# Mutations in a minibinder against a pentapeptide repeat-containing protein

The target was a pentapeptide repeat-containing protein from Actinomycetes.

Target sequence: MFTDCKLVGSTFDRCTFDLATVEGGDWSFVALRRADLSRAAFTGARMREADLTQVRAAGAALRHLDLSGAQFAGADLSGADLRGSDLSALDPREVELAGAQVDVAQAVVLVTALGLRVGPEAAE

Starting binder sequence: MKTFTFEFTDEDTEKRRPSEFNDGEIAYLEEDENGNYKVVDESDEVLQDLIGLKLTVGSILILNID

Predicted complex (target, then binder):
């Protein structure tokens, strides 16, 4: 259990978070490269500019996270619950997202990152 | 802010693993009977609980504790 921890800049590369829960706290600039989060729940943490490259997070809970500026290249987020998290730094071309749960606002963010332009309903 | 480095390059059965030094301070990574870790200082004060964190050979752990 990691409640309101201040671990700014810490490194957990290739570590496994086994049934771990993270609630709140400041994890900005944290490295989780190649970490296994598949059985972890992260909720409400500040994770600005976190390095999640190649993270194994299939089925993970990654809710209500400030992930602005984070790195996701090569991450497996398949089936992950991402609702409430800032996905503005996520390039969907570089990550596995099949089955991931997002809300409508996040869906717009992701399709915009793919290069689509979202506009109003088309006039007839 | 205190920085402690723990590298897991082989299996280690010791109950305590000393940090690789930073700024003259030493902490210990201690594993309990349930396989949960905590970081303690030289006076056995808990600096950080790491419940649910599992470390195997090849894990890299560098902790900045405020």
């Amino acid at each position: 259990m990691f409640t309101d921890c201040k671990l700014v800049g810490s490194t957990f590369d290739r570590c496994t978070f086994d049934l771990a829960t993270v609630e709140g706290g400041d994890w900005s600039f944290v490295a989780l490269r190649r970490a296994d989060l598949s059985r972890a729940a992260f909720t409400g943490a500040r994770m600005r500019e976190a390095d999640l490259t190649q993270v194994r997070a299939a089925g993970a809970a990654l809710r209500h996270l400030d992930l602005s500026g984070a790195q996701f290249a090569g991450a497996d987020l398949s089936g992950a619950d991402l609702r409430g998290s800032d996905l503005s730094a996520l390039d969907p071309r570089e990550v596995e997202l099949a089955g991931a749960q997002v809300d409508v606002a996040q869906a717009v963010v992701l399709v915009t990152a793919l290069g689509l332009r979202v506009g109003p309903e088309a006039a007839e | 802010m205190k920085t402690f480095t723990f590298e897991f390059t082989d299996e280690d059965t010791e109950k305590r693993r000393p940090s690789e030094f930073n700024d003259g301070e030493i902490a210990y990574l201690e594993e309990d009977e349930n396989g949960n870790y905590k970081v303690v200082d030289e006076s056995d004060e808990v600096l950080q609980d790491l419940i649910g964190l599992k470390l195997t050979v090849g894990s890299i752990l560098i902790l900045n504790i405020d």

All structures and effects described here were computed, and none has been confirmed by experiment.

## The binder's C-terminal strand and its neighbours

Variant 1, L61W+I62H, altered the binder's C-terminal strand. L61 had rested against target F12, while I62 had both packed against target T11 and paired with its backbone. Introducing these mutations greatly decreased the predicted affinity, and the starting design remained the reference. No reliable complex was modelled, perhaps because tryptophan crowded F12 or histidine suited the strand less well than β-branched isoleucine.

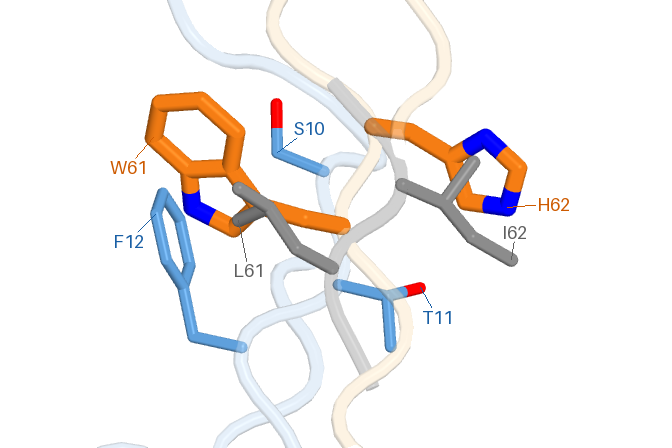
L61W and I62H beside target S10, T11 and F12, with old side chains in gray, new ones in orange and target residues in blue. The close-ups each come from a single predicted structure, whose polar contacts are dashed; the description keeps to bonds found in a majority of the models.

Variant 2 carried S19V+I60T. S19, in the binder's second strand, had no persistent target contact; I60 had paired with the backbone of target D13 and leaned on target R14. The prediction suggested that this variant may well bind more tightly, and it became the reference. T60 kept the backbone pairing without the R14 packing, and V19 stayed clear of the target. Threonine may suit these polar neighbours and valine may steady its strand, but the contacts did not explain the gain.

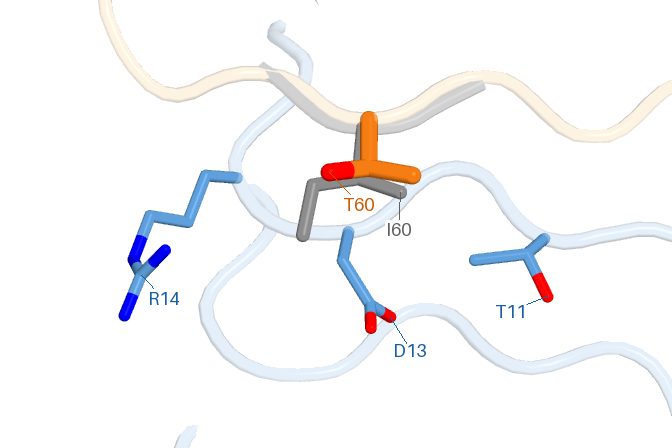
I60T with target T11, D13 and R14.

Variant 3 was Q48L+L63M. Q48, in the fifth strand, had grazed target F2, C5 and L7, and L63 had packed against target F12. The result was a steep decline in predicted binding. L48 no longer reached F2, while M63 still met F12. These small changes hardly accounted for the loss, although flexible methionine may have fitted the aromatic ring less snugly.

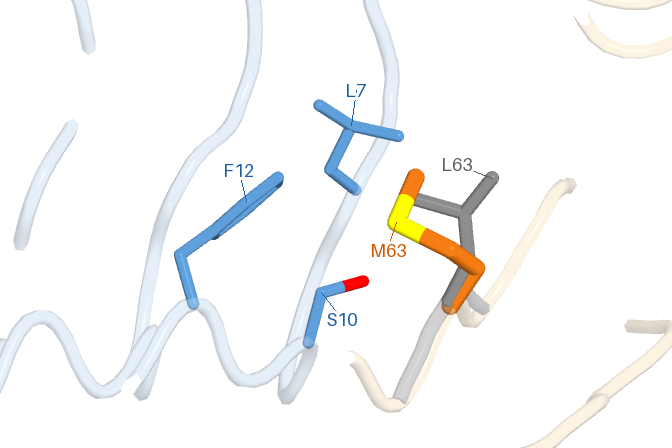
L63M near target L7, S10 and F12.

Variant 4, L50R+G58Q, replaced a fifth-strand leucine lying against target F2 and a C-terminal-strand glycine that skimmed target D13 and R14. Relative to the reference, the modelled interaction was much weaker. The binder found no dependable placement. A long, charged side chain may have been unwelcome beside F2, or position 58 may have needed the backbone freedom of glycine.

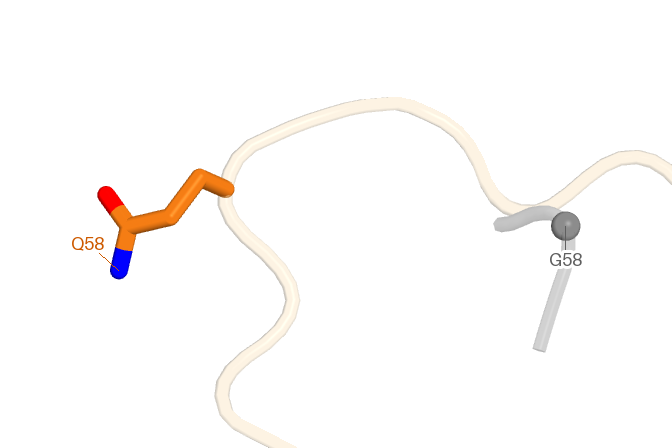
G58Q, with the variant laid onto the earlier design's pose and no target residue near enough to draw.

## The loop facing target M1 and C15 to D18, and its flanking strands

Variant 5 combined L50F+K54N. L50 had contacted target F2, and K54, in the loop preceding the C-terminal strand, had paired with the backbone of target T16 and lain against target D18. These mutations sharply lowered the computed affinity. The binding mode became uncertain. Phenylalanine may have been too bulky, and asparagine removed a positive charge next to acidic D18.

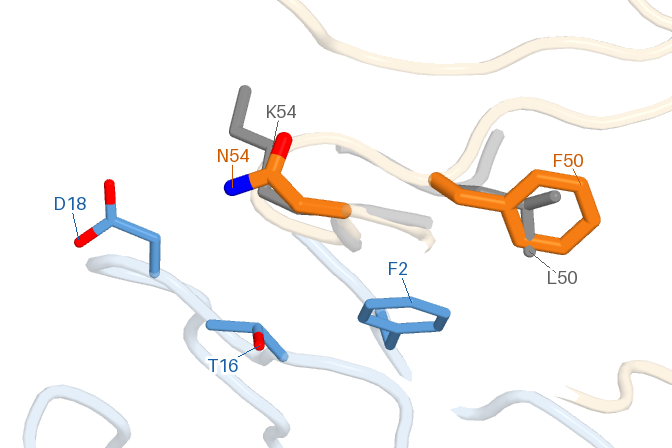
L50F and K54N with target F2, T16 and D18.

In variant 6, L55M+S59Y, loop residue L55 had touched target C15, and the side chain of S59, in the C-terminal strand, had hydrogen-bonded to the backbone of target R14. This variant was expected to bind far less tightly than the reference. M55 only brushed C15, and Y59 lay against target D13 and R14 without the serine's bond. Binder I62 gained a hydrogen bond to target T11, but T60 lost its pairing with D13, suggesting that the large ring had pushed the strand out of place.

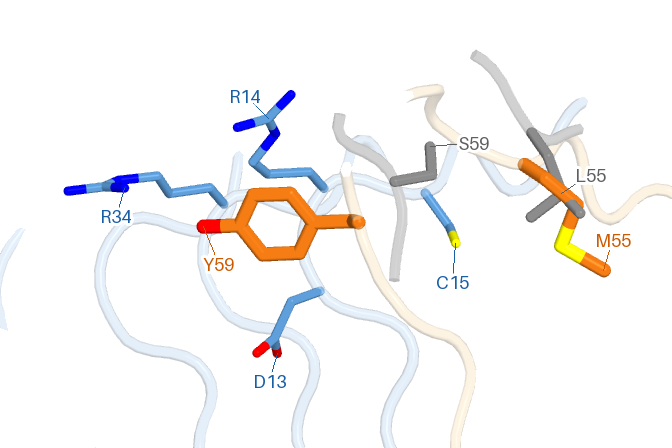
L55M and S59Y with target D13, R14, C15 and R34.

Variant 7, D49I+S59H, changed a fifth-strand aspartate in marginal contact with target M1 and F2, along with the serine bonded to target R14. A large decline in binding was predicted. No convincing arrangement of the complex emerged. Histidine, like tyrosine, probably could not reproduce the short reach of the serine hydroxyl, though D49I may also have contributed.

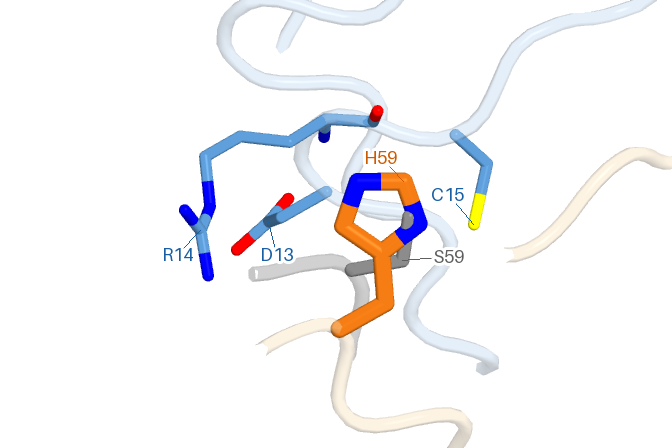
S59H beside target D13, R14 and C15.

Variant 8 placed I51Y+L53N in the loop. I51 had paired with the backbone of target M1, and L53 had nestled among target F12, C15 and F17. The pair made the predicted interaction much weaker. The binder could not be placed with confidence. A polar amide was probably a poor match for that hydrophobic patch, and the added bulk of tyrosine could have compounded the problem.

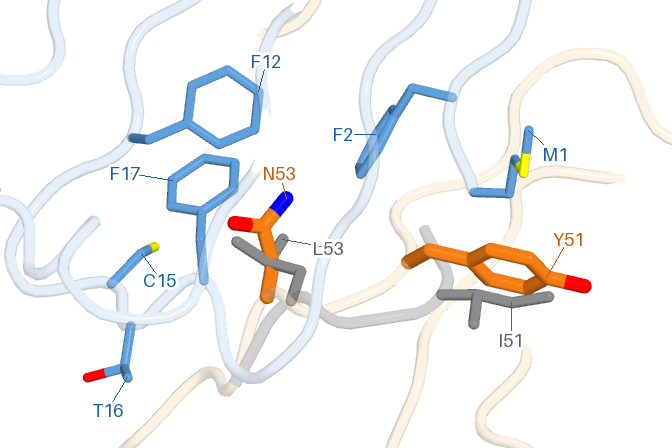
I51Y and L53N with target M1, F2, F12, C15, T16 and F17.

Variant 9, L50F+L61R, replaced the leucines resting on target F2 and F12, respectively. Introducing it markedly decreased the modelled affinity. Again there was no reliable complex. Arginine would have brought a charge onto the nonpolar face of F12, but L50F had also been present in variant 5, so either mutation could have been responsible.

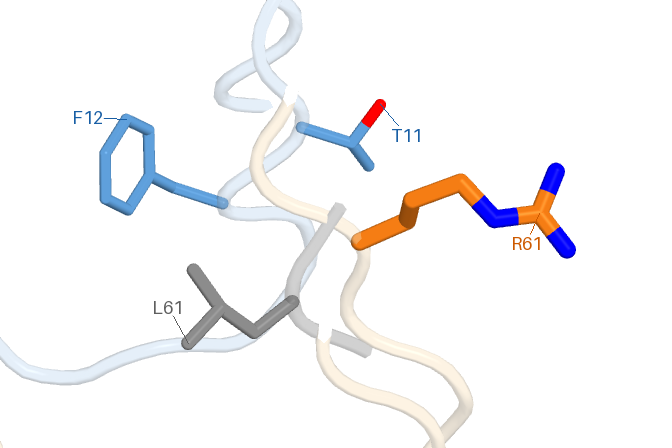
L61R next to target T11 and F12.

Variant 10 was L55S+I62K. L55 had packed against target C15, and I62 had met target T11 through both backbone and side chain. According to the prediction, this variant may well bind much less tightly. K62 kept its contacts with T11 and added a hydrogen bond, whereas S55 lost steady contact with the target. Binder S59 now merely lay against target R14, without its hydrogen bond, hinting that the leucine had helped to position this segment.

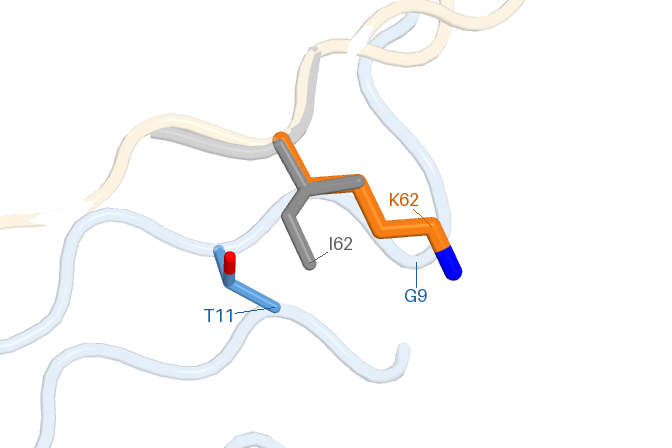
I62K with target G9 and T11.

Variant 11, L53M+S59A, altered the leucine among target F12, C15 and F17 and the serine bonded to target R14. Predicted binding fell steeply. M53 reached the same patch and A59 packed against target R14 and C15, but binder L55 lost its packing on C15. Alanine has no hydroxyl, so the missing hydrogen bond was a plausible cause, although methionine may also have shifted the loop.

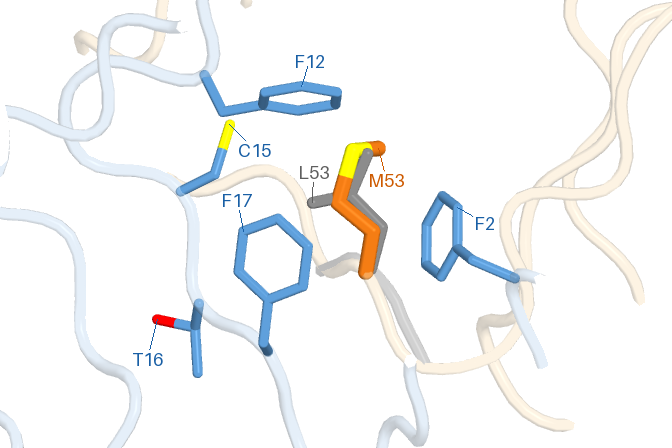
L53M among target F2, F12, C15, T16 and F17.

## The strand position opposite target D13 and other sites in the fold

Variant 12 carried Y37Q+T60I. Y37, in the binder's fourth strand, had no regular target contact, and T60 had paired with the backbone of target D13. Relative to the reference, the computed interaction was stronger, and this variant became the new reference, retaining S19V. I60 preserved the pairing and Q37 remained off the interface, while binder K54 exchanged its packing on target D18 for a salt bridge. That charge pair may have helped, though how either mutation promoted it was unclear.

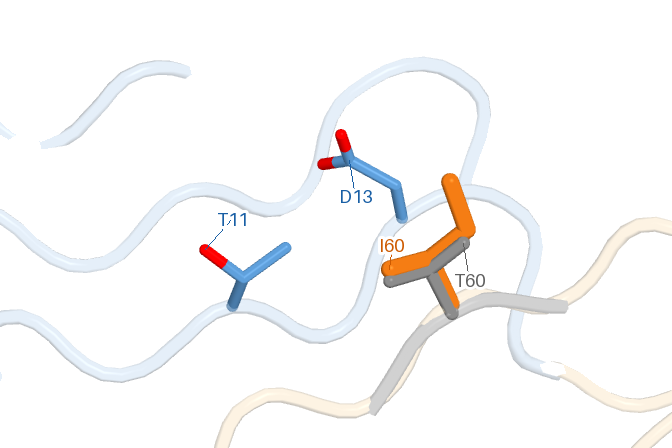
T60I with target T11 and D13.

Variant 13, F8K+I60T, changed a first-strand phenylalanine with no lasting target contact and the isoleucine paired with target D13. These mutations increased the predicted affinity and were carried forward with S19V and Y37Q. K8 made no steady contact, T60 kept the pairing, and binder K54 regained its packing on target D18. Since swaps in both directions at position 60 had accompanied gains, the mutations away from the interface probably mattered, by a route the contacts did not reveal.

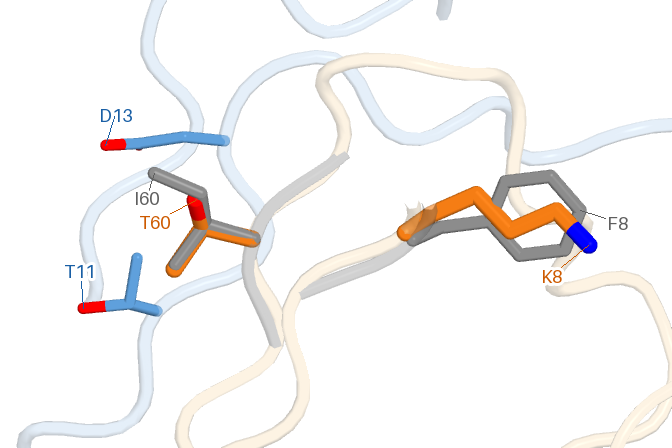
F8K and I60T, with target T11 and D13 drawn.

Variant 14 was L50K+T60I, at the residues lying against target F2 and paired with target D13, respectively. It was predicted to bind far less tightly than the reference. No trustworthy placement was obtained. Isoleucine had already been tolerated at position 60, so the likelier cause was lysine, which, like arginine, put a long, charged side chain beside F2.

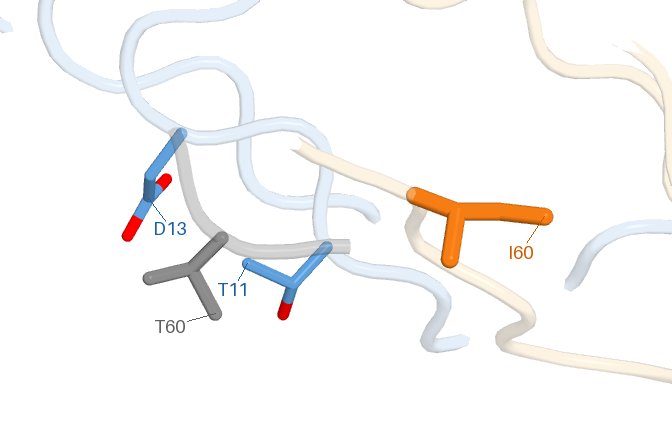
T60I near target T11 and D13, with the variant laid onto the earlier design's pose.

## The two ends of the contact loop

In variant 15, I51L+S59Q, I51 had paired with the backbone of target M1, while S59 had bonded to target R14 and now also touched target C15. A pronounced decline in modelled binding followed. L51 only grazed target M1, F2 and A20, and Q59 kept just the C15 contact. Binder K54 stopped packing on target D18, and T60 lost its pairing with target D13. As with tyrosine, a longer side chain at position 59 may have displaced the strand.

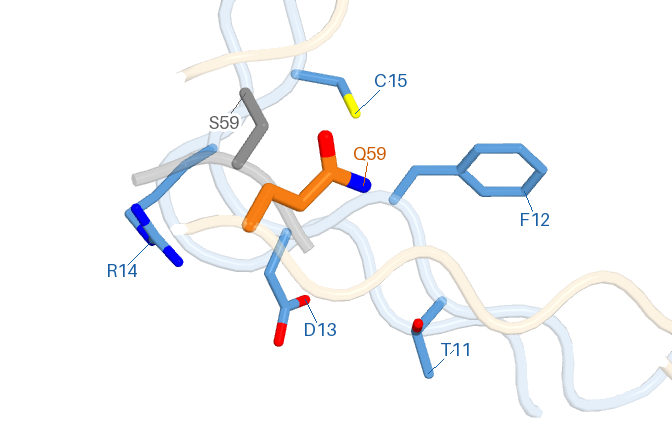
S59Q with target T11, F12, D13, R14 and C15.

Variant 16, L50A+I51L, changed the adjacent residues contacting target F2 and M1. It made the predicted interaction neither clearly stronger nor weaker, and the reference was retained. A50 still touched F2, and L51 kept the backbone pairing with M1. A small nonpolar side chain thus appeared sufficient at position 50, and the tolerance of I51L here pointed to S59Q as the main liability in variant 15.

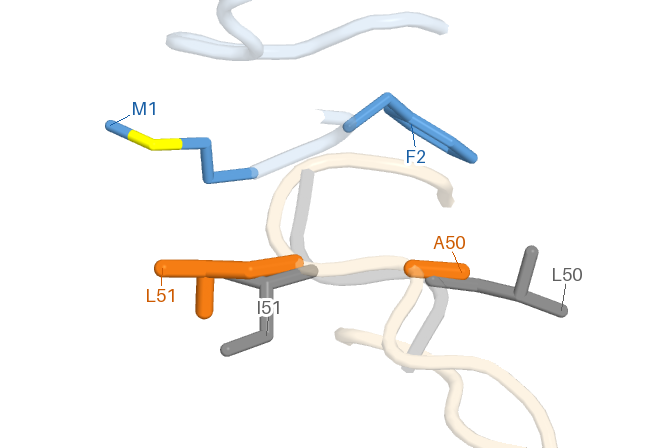
L50A and I51L with target M1 and F2.

Variant 17 was V57L+G58M. V57, in the loop, had no stable target contact, and G58 had skimmed target D13 and R14. Introducing the pair greatly reduced the computed affinity. L57 stayed away from the target, and M58 instead brushed target T11. The contacts explained little, but glycine may have permitted a backbone shape that neither methionine nor glutamine could readily adopt.

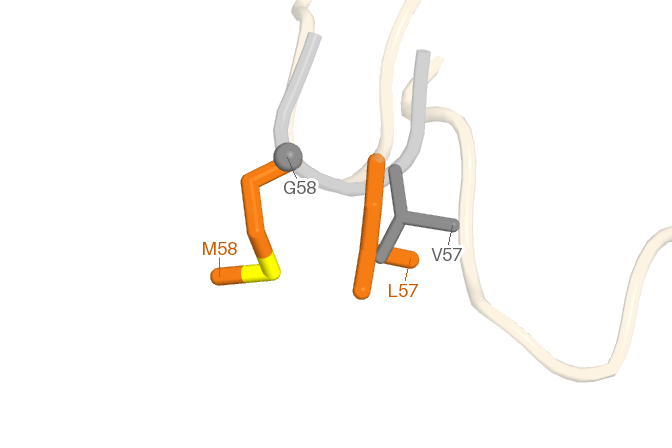
V57L and G58M, with the old binder laid onto the new pose and no target residue near enough to draw.

Variant 18, L55I+L61Q, replaced a leucine by then only lightly touching target C15 and another packed against target F12. This variant was expected to bind much less tightly. Its position on the target was uncertain. Polar glutamine probably covered F12 poorly, and β-branching at position 55 may have strained the loop.

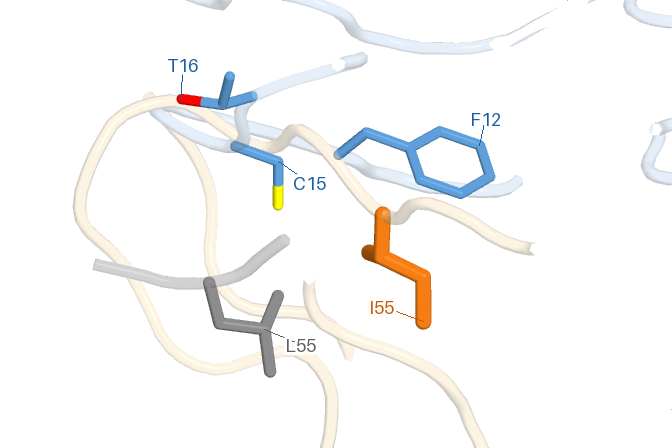
L55I near target F12, C15 and T16, with the variant laid onto the earlier design's pose.

## What the predictions favor at this target

The best design was variant 13, which differed from the start by F8K+S19V+Y37Q+I60T. It had a confidently modelled interface and was predicted to bind far better than the starting design.

Final binder sequence: MKTFTFEKTDEDTEKRRPVEFNDGEIAYLEEDENGNQKVVDESDEVLQDLIGLKLTVGSTLILNID

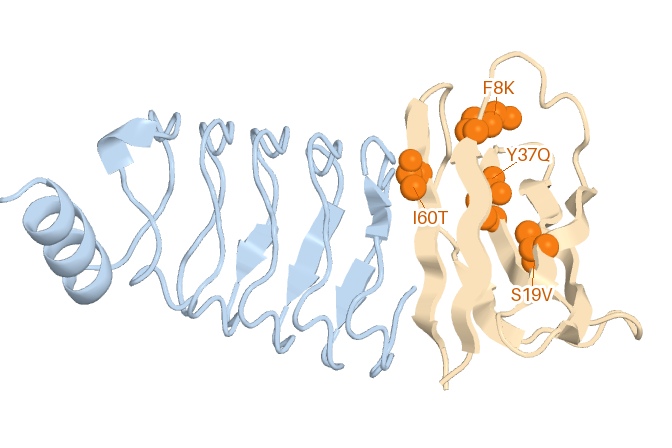
The whole final complex, with the target in pale blue, the binder in pale orange and side chains that differ from the start as orange spheres.

The predictions favored a binder that followed the target's exposed backbone, pairing binder I51 with target M1, G52 with D18, K54 with T16, T60 with D13 and I62 with T11. Binder T56 and N64 added hydrogen bonds, and binder K54 and D66 formed salt bridges with target D18 and K6, respectively. Of these residues, G52, T56, N64 and D66 were never varied.

Among side chains, the predictions favored leucine at binder positions 53, 61 and 63, around target F12, and at 55, near target C15. Position 59 appeared to need serine, whose small hydroxyl-bearing side chain reached the backbone of target R14, and position 58 appeared to need glycine. Position 50 accepted leucine or alanine against target F2, position 51 isoleucine or leucine, and position 60 threonine or isoleucine.

The changes to avoid were bulky, polar or charged side chains against target F2 and F12, methionine in place of the contacting leucines, and loss of the binder's S59 or G58. Because mutations were always introduced in pairs, these single-position preferences remained inferences. Every predicted gain left the hydrophobic contacts with those two phenylalanines intact and included a mutation away from the interface.